The target is a TfoX N-terminal domain-containing protein from Burkholderia: MSWQAEKAHGEEIAYRLAPLGKVEVARFFSGAAMRLDGVMFGFMSRGSLFLRVDDVNRPAFVAAGMGPFSYERPTRTVALEGYYETPADVLEDAGALFDWCRGAYRAALLAGVPKRKAKAVVKPASKPASKRTAKPVAKPAAKSPPKRNKI

The starting binder is an antibody Fv: VH: QVQLVQSGPEVKKPGASVKVSCKASGYTSTNYYISWVRQAPGQGLEWLGWINDHLRMKNYAQKFQGRVTMTTDTSTSTASMELRSLRSDDTAVYYCARKALFEDTILNAKNEDDANPWGQGTLVTVSS VL: DIQMTQSPVSLSASVGDRVTITCRASQSIHDDLNWYQQKPGRAPKLLIYYADNLVTGGPSRFSGRGSETEFSLTISSLQPEDFATYYCQQSDGFSFTFGQGTKLEIK

The site centres on target residues Ala26 to Phe29 and nearby Ala33, Arg35 and Met40, and extends to Arg52 and the stretch from Phe69 to Tyr83. It mixes hydrophobic side chains with arginines. Numbering is sequential along each chain. Binder residues are labelled heavy-chain or light-chain, and their contact partners belong to the target. All structures and outcomes here are computed predictions, not assay results. Each step edits the best design so far, called the parent sequence.

Step 1 combines heavy-chain p.Phe102Leu and light-chain p.Asp92Gly. The phenylalanine rests on Ala26, Phe28, Ala33, Arg35 and Met40, while the aspartate grazes Ser30. This variant of the parent sequence is predicted to be a far weaker binder. No reliable pose emerges. Leucine may cover the patch poorly, or glycine may loosen its loop.

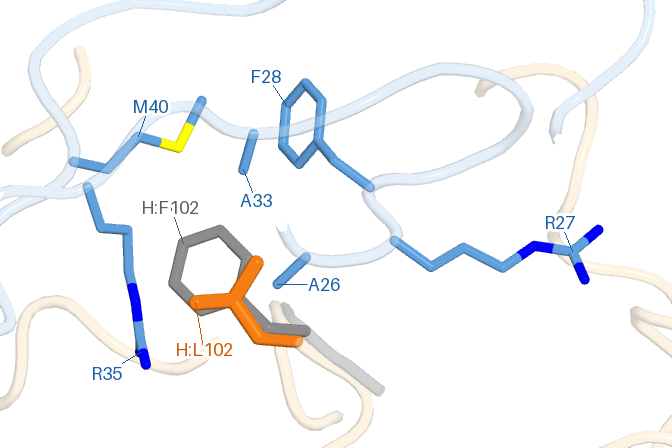
Heavy-chain p.Phe102Leu near target Phe28, Arg35 and Met40, with the old side chain gray, the new one orange and target residues blue. Throughout, dashed lines are the polar contacts of just the one model drawn; the text goes by what most predictions agree on, which may be fewer bonds.

Step 2 makes light-chain p.Asp32Thr, replacing an aspartate that forms a salt bridge with Arg27. Next to the parent sequence, the variant is predicted to bind better, and it is carried forward. Threonine only brushes Arg27, Phe29 and Ser30. The binder shifts, trading heavy-chain hydrogen bonds to Arg73 for ones to Thr75 and Arg76, so the gain may come from repositioning.

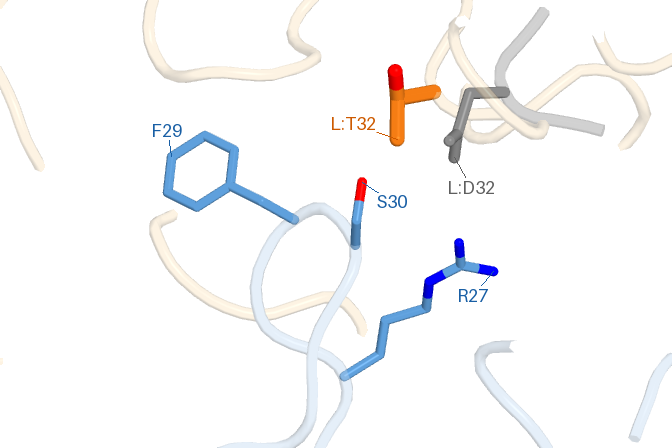
Light-chain p.Asp32Thr beside target Arg27, Phe29 and Ser30.

Step 3, heavy-chain p.Phe102Tyr, adds a hydroxyl to the ring lying against Phe28, Ala33, Arg35 and Met40. With this edit introduced, predicted affinity rises, and the parent sequence takes it on. Tyrosine keeps those contacts and regains Ala26. It plausibly suits a hydrophobic patch with a polar rim, although no hydrogen bond from the hydroxyl appears.

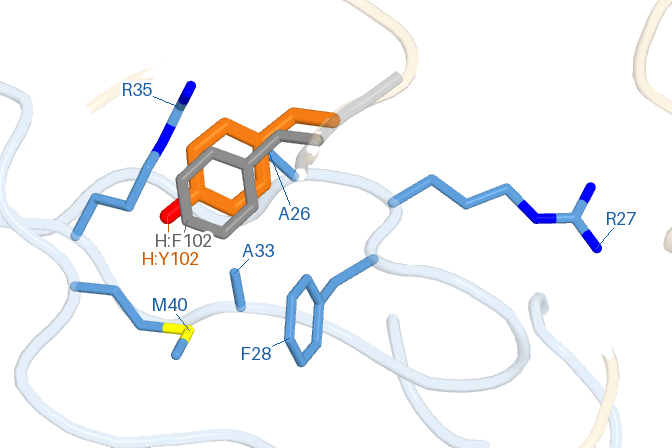
Heavy-chain p.Phe102Tyr among target Ala26, Phe28, Ala33, Arg35 and Met40.

Step 4 replaces that tyrosine, on the same patch, through heavy-chain p.Tyr102Arg. The variant is a far weaker binder than the parent sequence in the prediction. It cannot be placed with confidence. Losing the ring and bringing positive charge near target Arg27 and Arg35 are both likely costs.

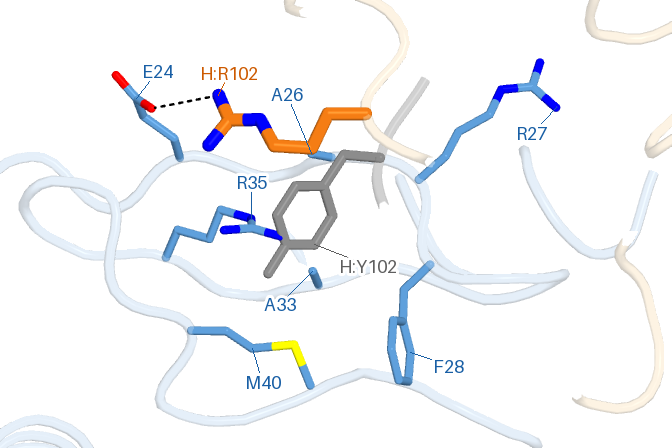
Heavy-chain p.Tyr102Arg with target Glu24, Arg27, Phe28 and Arg35.

Step 5 pairs heavy-chain p.Tyr102Phe with light-chain p.Ser95Glu. The tyrosine covers the patch around Phe28, and the serine just reaches Arg73. Compared with the parent sequence, this variant is expected to bind worse. Phenylalanine keeps the same partners, while glutamate forms salt bridges with Arg73 and Arg76 in a shifted pose. Undoing step 3 may outweigh these bridges, since exposed charge pairs often add little.

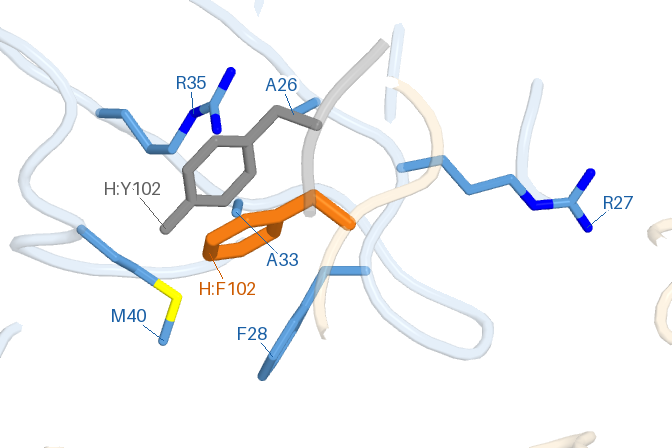
Heavy-chain p.Tyr102Phe against target Ala26, Phe28, Arg35 and Met40.

Step 6, light-chain p.Phe96Ala, removes a ring that leans on Phe29. With alanine in place, computed affinity holds about steady, and the edit is not kept. The alanine makes no lasting contact, but the pose moves and heavy-chain Asn59 gains a hydrogen bond to Arg73, which may compensate.

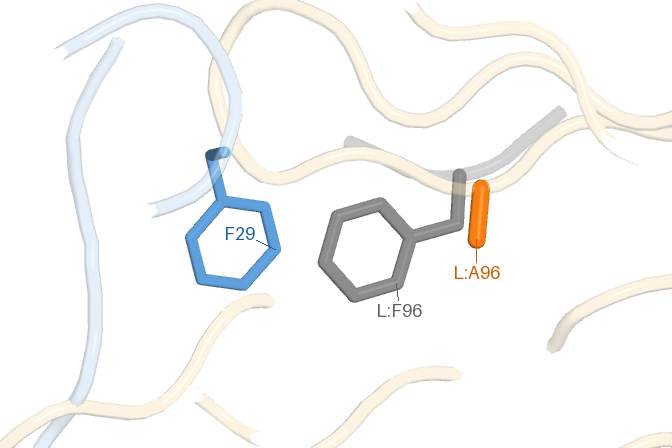
Light-chain p.Phe96Ala beside target Phe29.

Step 7 joins heavy-chain p.Tyr102Met to light-chain p.Asp92Pro. The tyrosine sits on its usual patch, and the aspartate hydrogen-bonds to Ser30. As a variant of the parent sequence, this is a much weaker predicted binder. There is no trustworthy pose to inspect. Proline may distort its loop, but all three variants lacking a ring at heavy-chain 102 share this outcome.

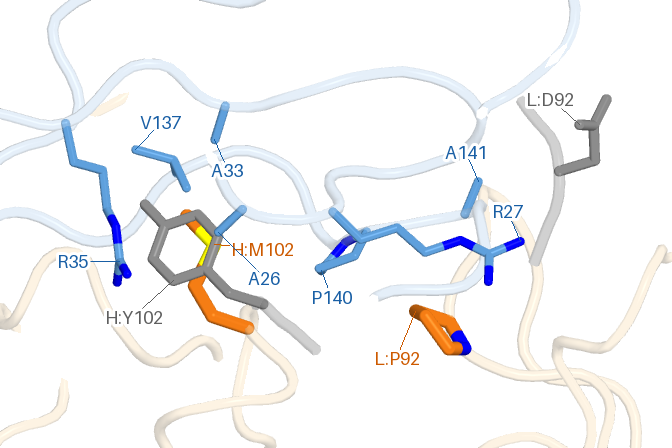
Heavy-chain p.Tyr102Met and light-chain p.Asp92Pro, with target residues including Ala26, Arg27, Ala33 and Arg35.

Step 8 introduces heavy-chain p.Leu55Tyr and light-chain p.Phe94Tyr. The leucine touches Met40 and its backbone hydrogen-bonds to Tyr83; the phenylalanine contacts Phe28, Phe29, Phe69 and Leu80. Next to the parent sequence, the variant is modelled as binding worse. Heavy-chain Tyr55 contacts Met40 and Tyr83, with a hydrogen bond now to the Met40 backbone, while light-chain Tyr94 loses Leu80. These hydrophobic surroundings may accommodate hydroxyls poorly, though either edit could be responsible.

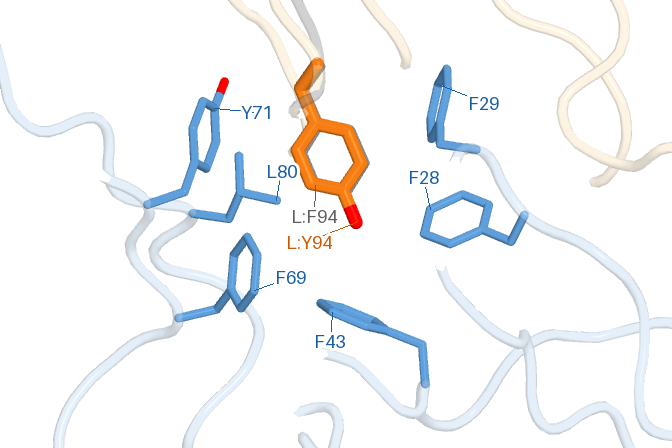
Light-chain p.Phe94Tyr among target Phe28, Phe29, Phe69 and Leu80.

Step 9 is heavy-chain p.Thr30Ser, at a threonine that skims Gly38. With this edit, predicted affinity stays about level, and the parent sequence stands. Serine makes the same faint contact, suggesting that the lost methyl group contributes little.

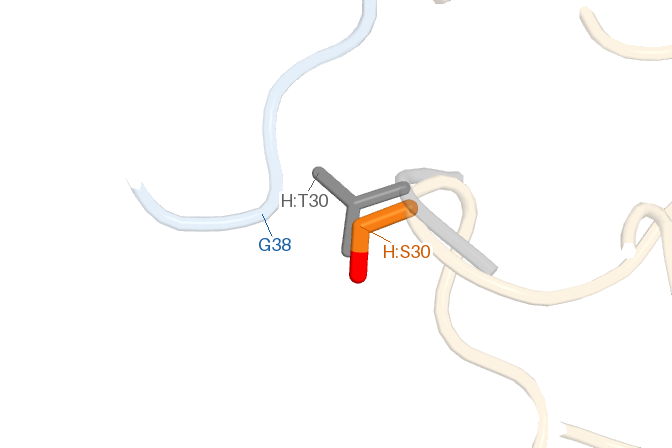
Heavy-chain p.Thr30Ser near target Gly38.

Step 10 combines heavy-chain p.Met57Trp and light-chain p.His30Trp. The methionine nestles among Phe28, Phe43, Leu80 and Tyr83, while the histidine hardly reaches Met1. Beside the parent sequence, the variant is predicted to bind about equally well, and neither edit is kept. Heavy-chain Trp57 exchanges Phe43 and Tyr83 for Phe29, Ile151 and a hydrogen-bonded Tyr71. Light-chain Trp30 meets Met1, Ser2 and Arg148. The pose shifts and other contacts disappear, so gains and losses may cancel.

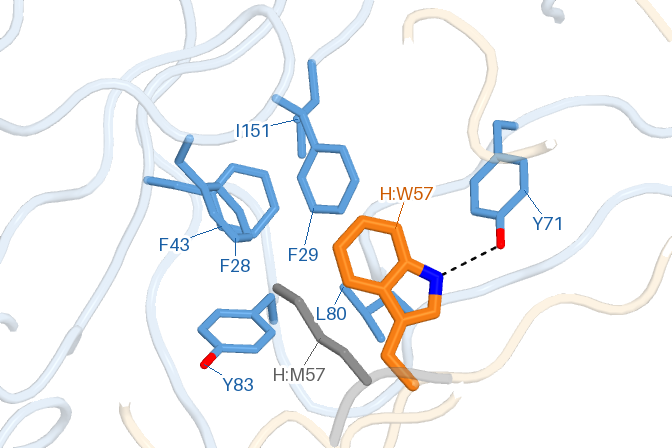
Heavy-chain p.Met57Trp with target Phe28, Phe43, Tyr71 and Leu80.

Step 11 makes heavy-chain p.Tyr102Phe and light-chain p.Asp31Lys. The tyrosine occupies the Phe28 patch, and the aspartate forms a salt bridge with Arg27. With both introduced, predicted affinity falls sharply. Phenylalanine loses Ala26, and lysine scarcely touches Arg27. The fall exceeds that in step 5, which shares the heavy-chain edit, so reversing the charge beside Arg27 probably contributes.

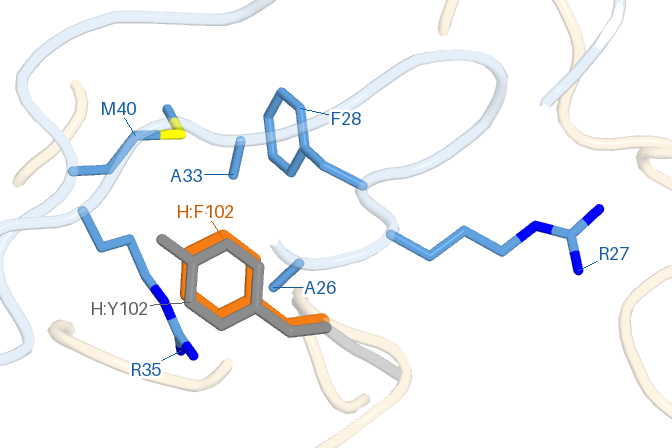
Heavy-chain p.Tyr102Phe near target Ala26, Arg27, Phe28 and Arg35.

Step 12, light-chain p.Tyr50Glu, replaces a tyrosine that lies against Arg27 and hydrogen-bonds to the Phe29 backbone. This variant is expected to be a far weaker binder than the parent sequence. In an altered pose, glutamate forms salt bridges with Arg27 and Lys150. Opposite charge apparently cannot replace the ring's packing and the hydrogen bond.

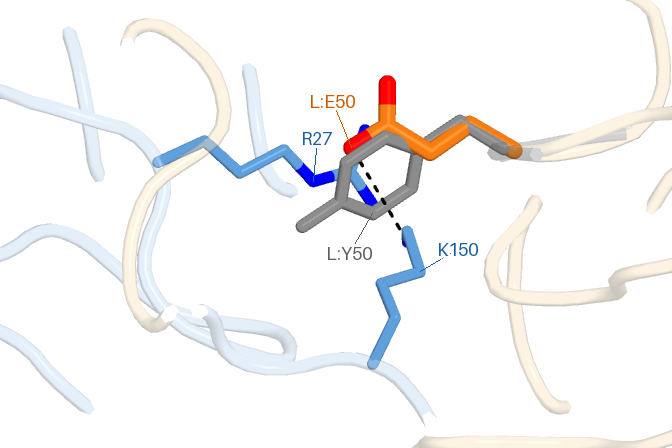
Light-chain p.Tyr50Glu with target Arg27 and Lys150, the old binder overlaid on the new pose.

Step 13 pairs heavy-chain p.Glu112Gly with light-chain p.His30Tyr. The glutamate has no stable target contact, and the histidine grazes Met1. Next to the parent sequence, the variant binds about as well in the prediction, and it is set aside. Glycine likewise lacks a steady partner, while tyrosine rests on Met1 and hydrogen-bonds to its backbone. Contacts with a potentially mobile chain end may be worth little.

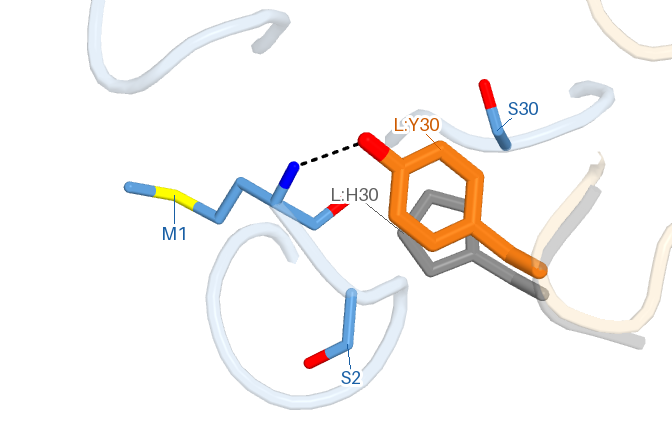
Light-chain p.His30Tyr beside target Met1, Ser2 and Ser30.

Step 14 introduces heavy-chain p.His54Val and light-chain p.Ser91Ile. The histidine touches Ala111 and makes a backbone hydrogen bond to Arg52; the serine brushes Phe29. With these edits, computed affinity rises, and both enter the parent sequence. Valine preserves the histidine's contacts, isoleucine presses against Phe29, and light-chain Asp1 gains a salt bridge with Arg76. Better burial of Phe29 is a plausible reason, but neither edit is tested alone.

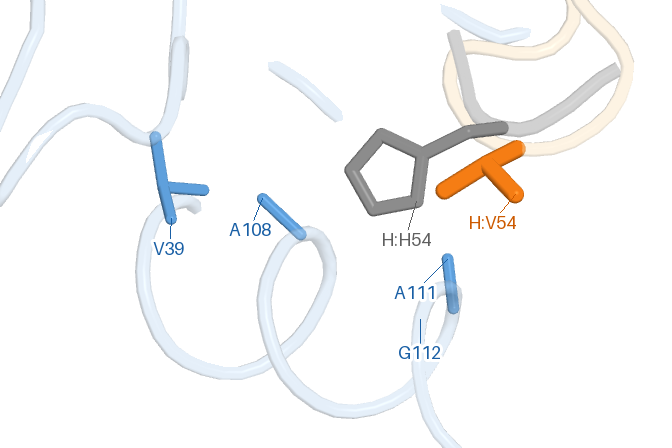
Heavy-chain p.His54Val near target Val39, Ala108, Ala111 and Gly112.

Step 15 makes light-chain p.Asp92Tyr and p.Gly93Leu. The aspartate hydrogen-bonds to Ser30, and the glycine lightly touches Tyr71 and Arg73. As a variant of the parent sequence, this is predicted to be about as effective a binder, and it is not adopted. Tyrosine lies against Ser30, while leucine meets Tyr71 through packing and a backbone hydrogen bond. These gains may simply offset the lost bond to Ser30.

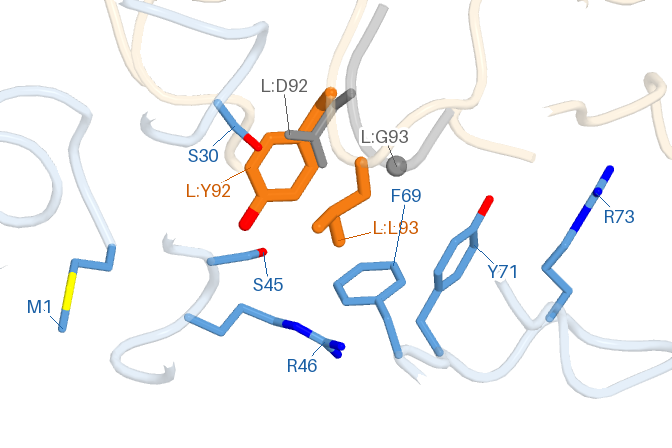
Light-chain p.Asp92Tyr and p.Gly93Leu with target Ser30, Phe69, Tyr71 and Arg73.

The best design overall comes from step 14 and carries heavy-chain p.His54Val and p.Phe102Tyr with light-chain p.Asp32Thr and p.Ser91Ile. Its interface is confidently modelled, and it is predicted to bind far better than the start.

Its sequence is: VH: QVQLVQSGPEVKKPGASVKVSCKASGYTSTNYYISWVRQAPGQGLEWLGWINDVLRMKNYAQKFQGRVTMTTDTSTSTASMELRSLRSDDTAVYYCARKALYEDTILNAKNEDDANPWGQGTLVTVSS VL: DIQMTQSPVSLSASVGDRVTITCRASQSIHDTLNWYQQKPGRAPKLLIYYADNLVTGGPSRFSGRGSETEFSLTISSLQPEDFATYYCQQIDGFSFTFGQGTKLEIK

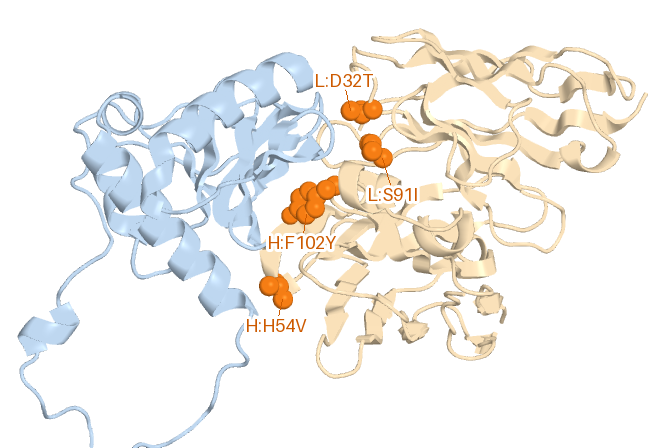
The whole final complex, with the target pale blue, the binder pale orange and side chains that differ from the start as orange spheres.

Against this target, the predictions favor an aromatic ring at heavy-chain 102, preferably tyrosine, on the patch around Phe28, Arg35 and Met40. Around target Arg27, they favor light-chain Asp31 and Tyr50, with threonine over aspartate at light-chain 32. On the hydrophobic face that includes Phe29, they favor keeping heavy-chain Leu55 and light-chain Phe94, and adding light-chain Ile91 together with heavy-chain Val54. Heavy-chain 30, 57 and 112 and light-chain 30, 93 and 96 tolerate the edits tried without clear gain. The predictions argue against losing the ring at heavy-chain 102, placing positive charge beside target Arg27, or giving up a well-seated tyrosine for new salt bridges.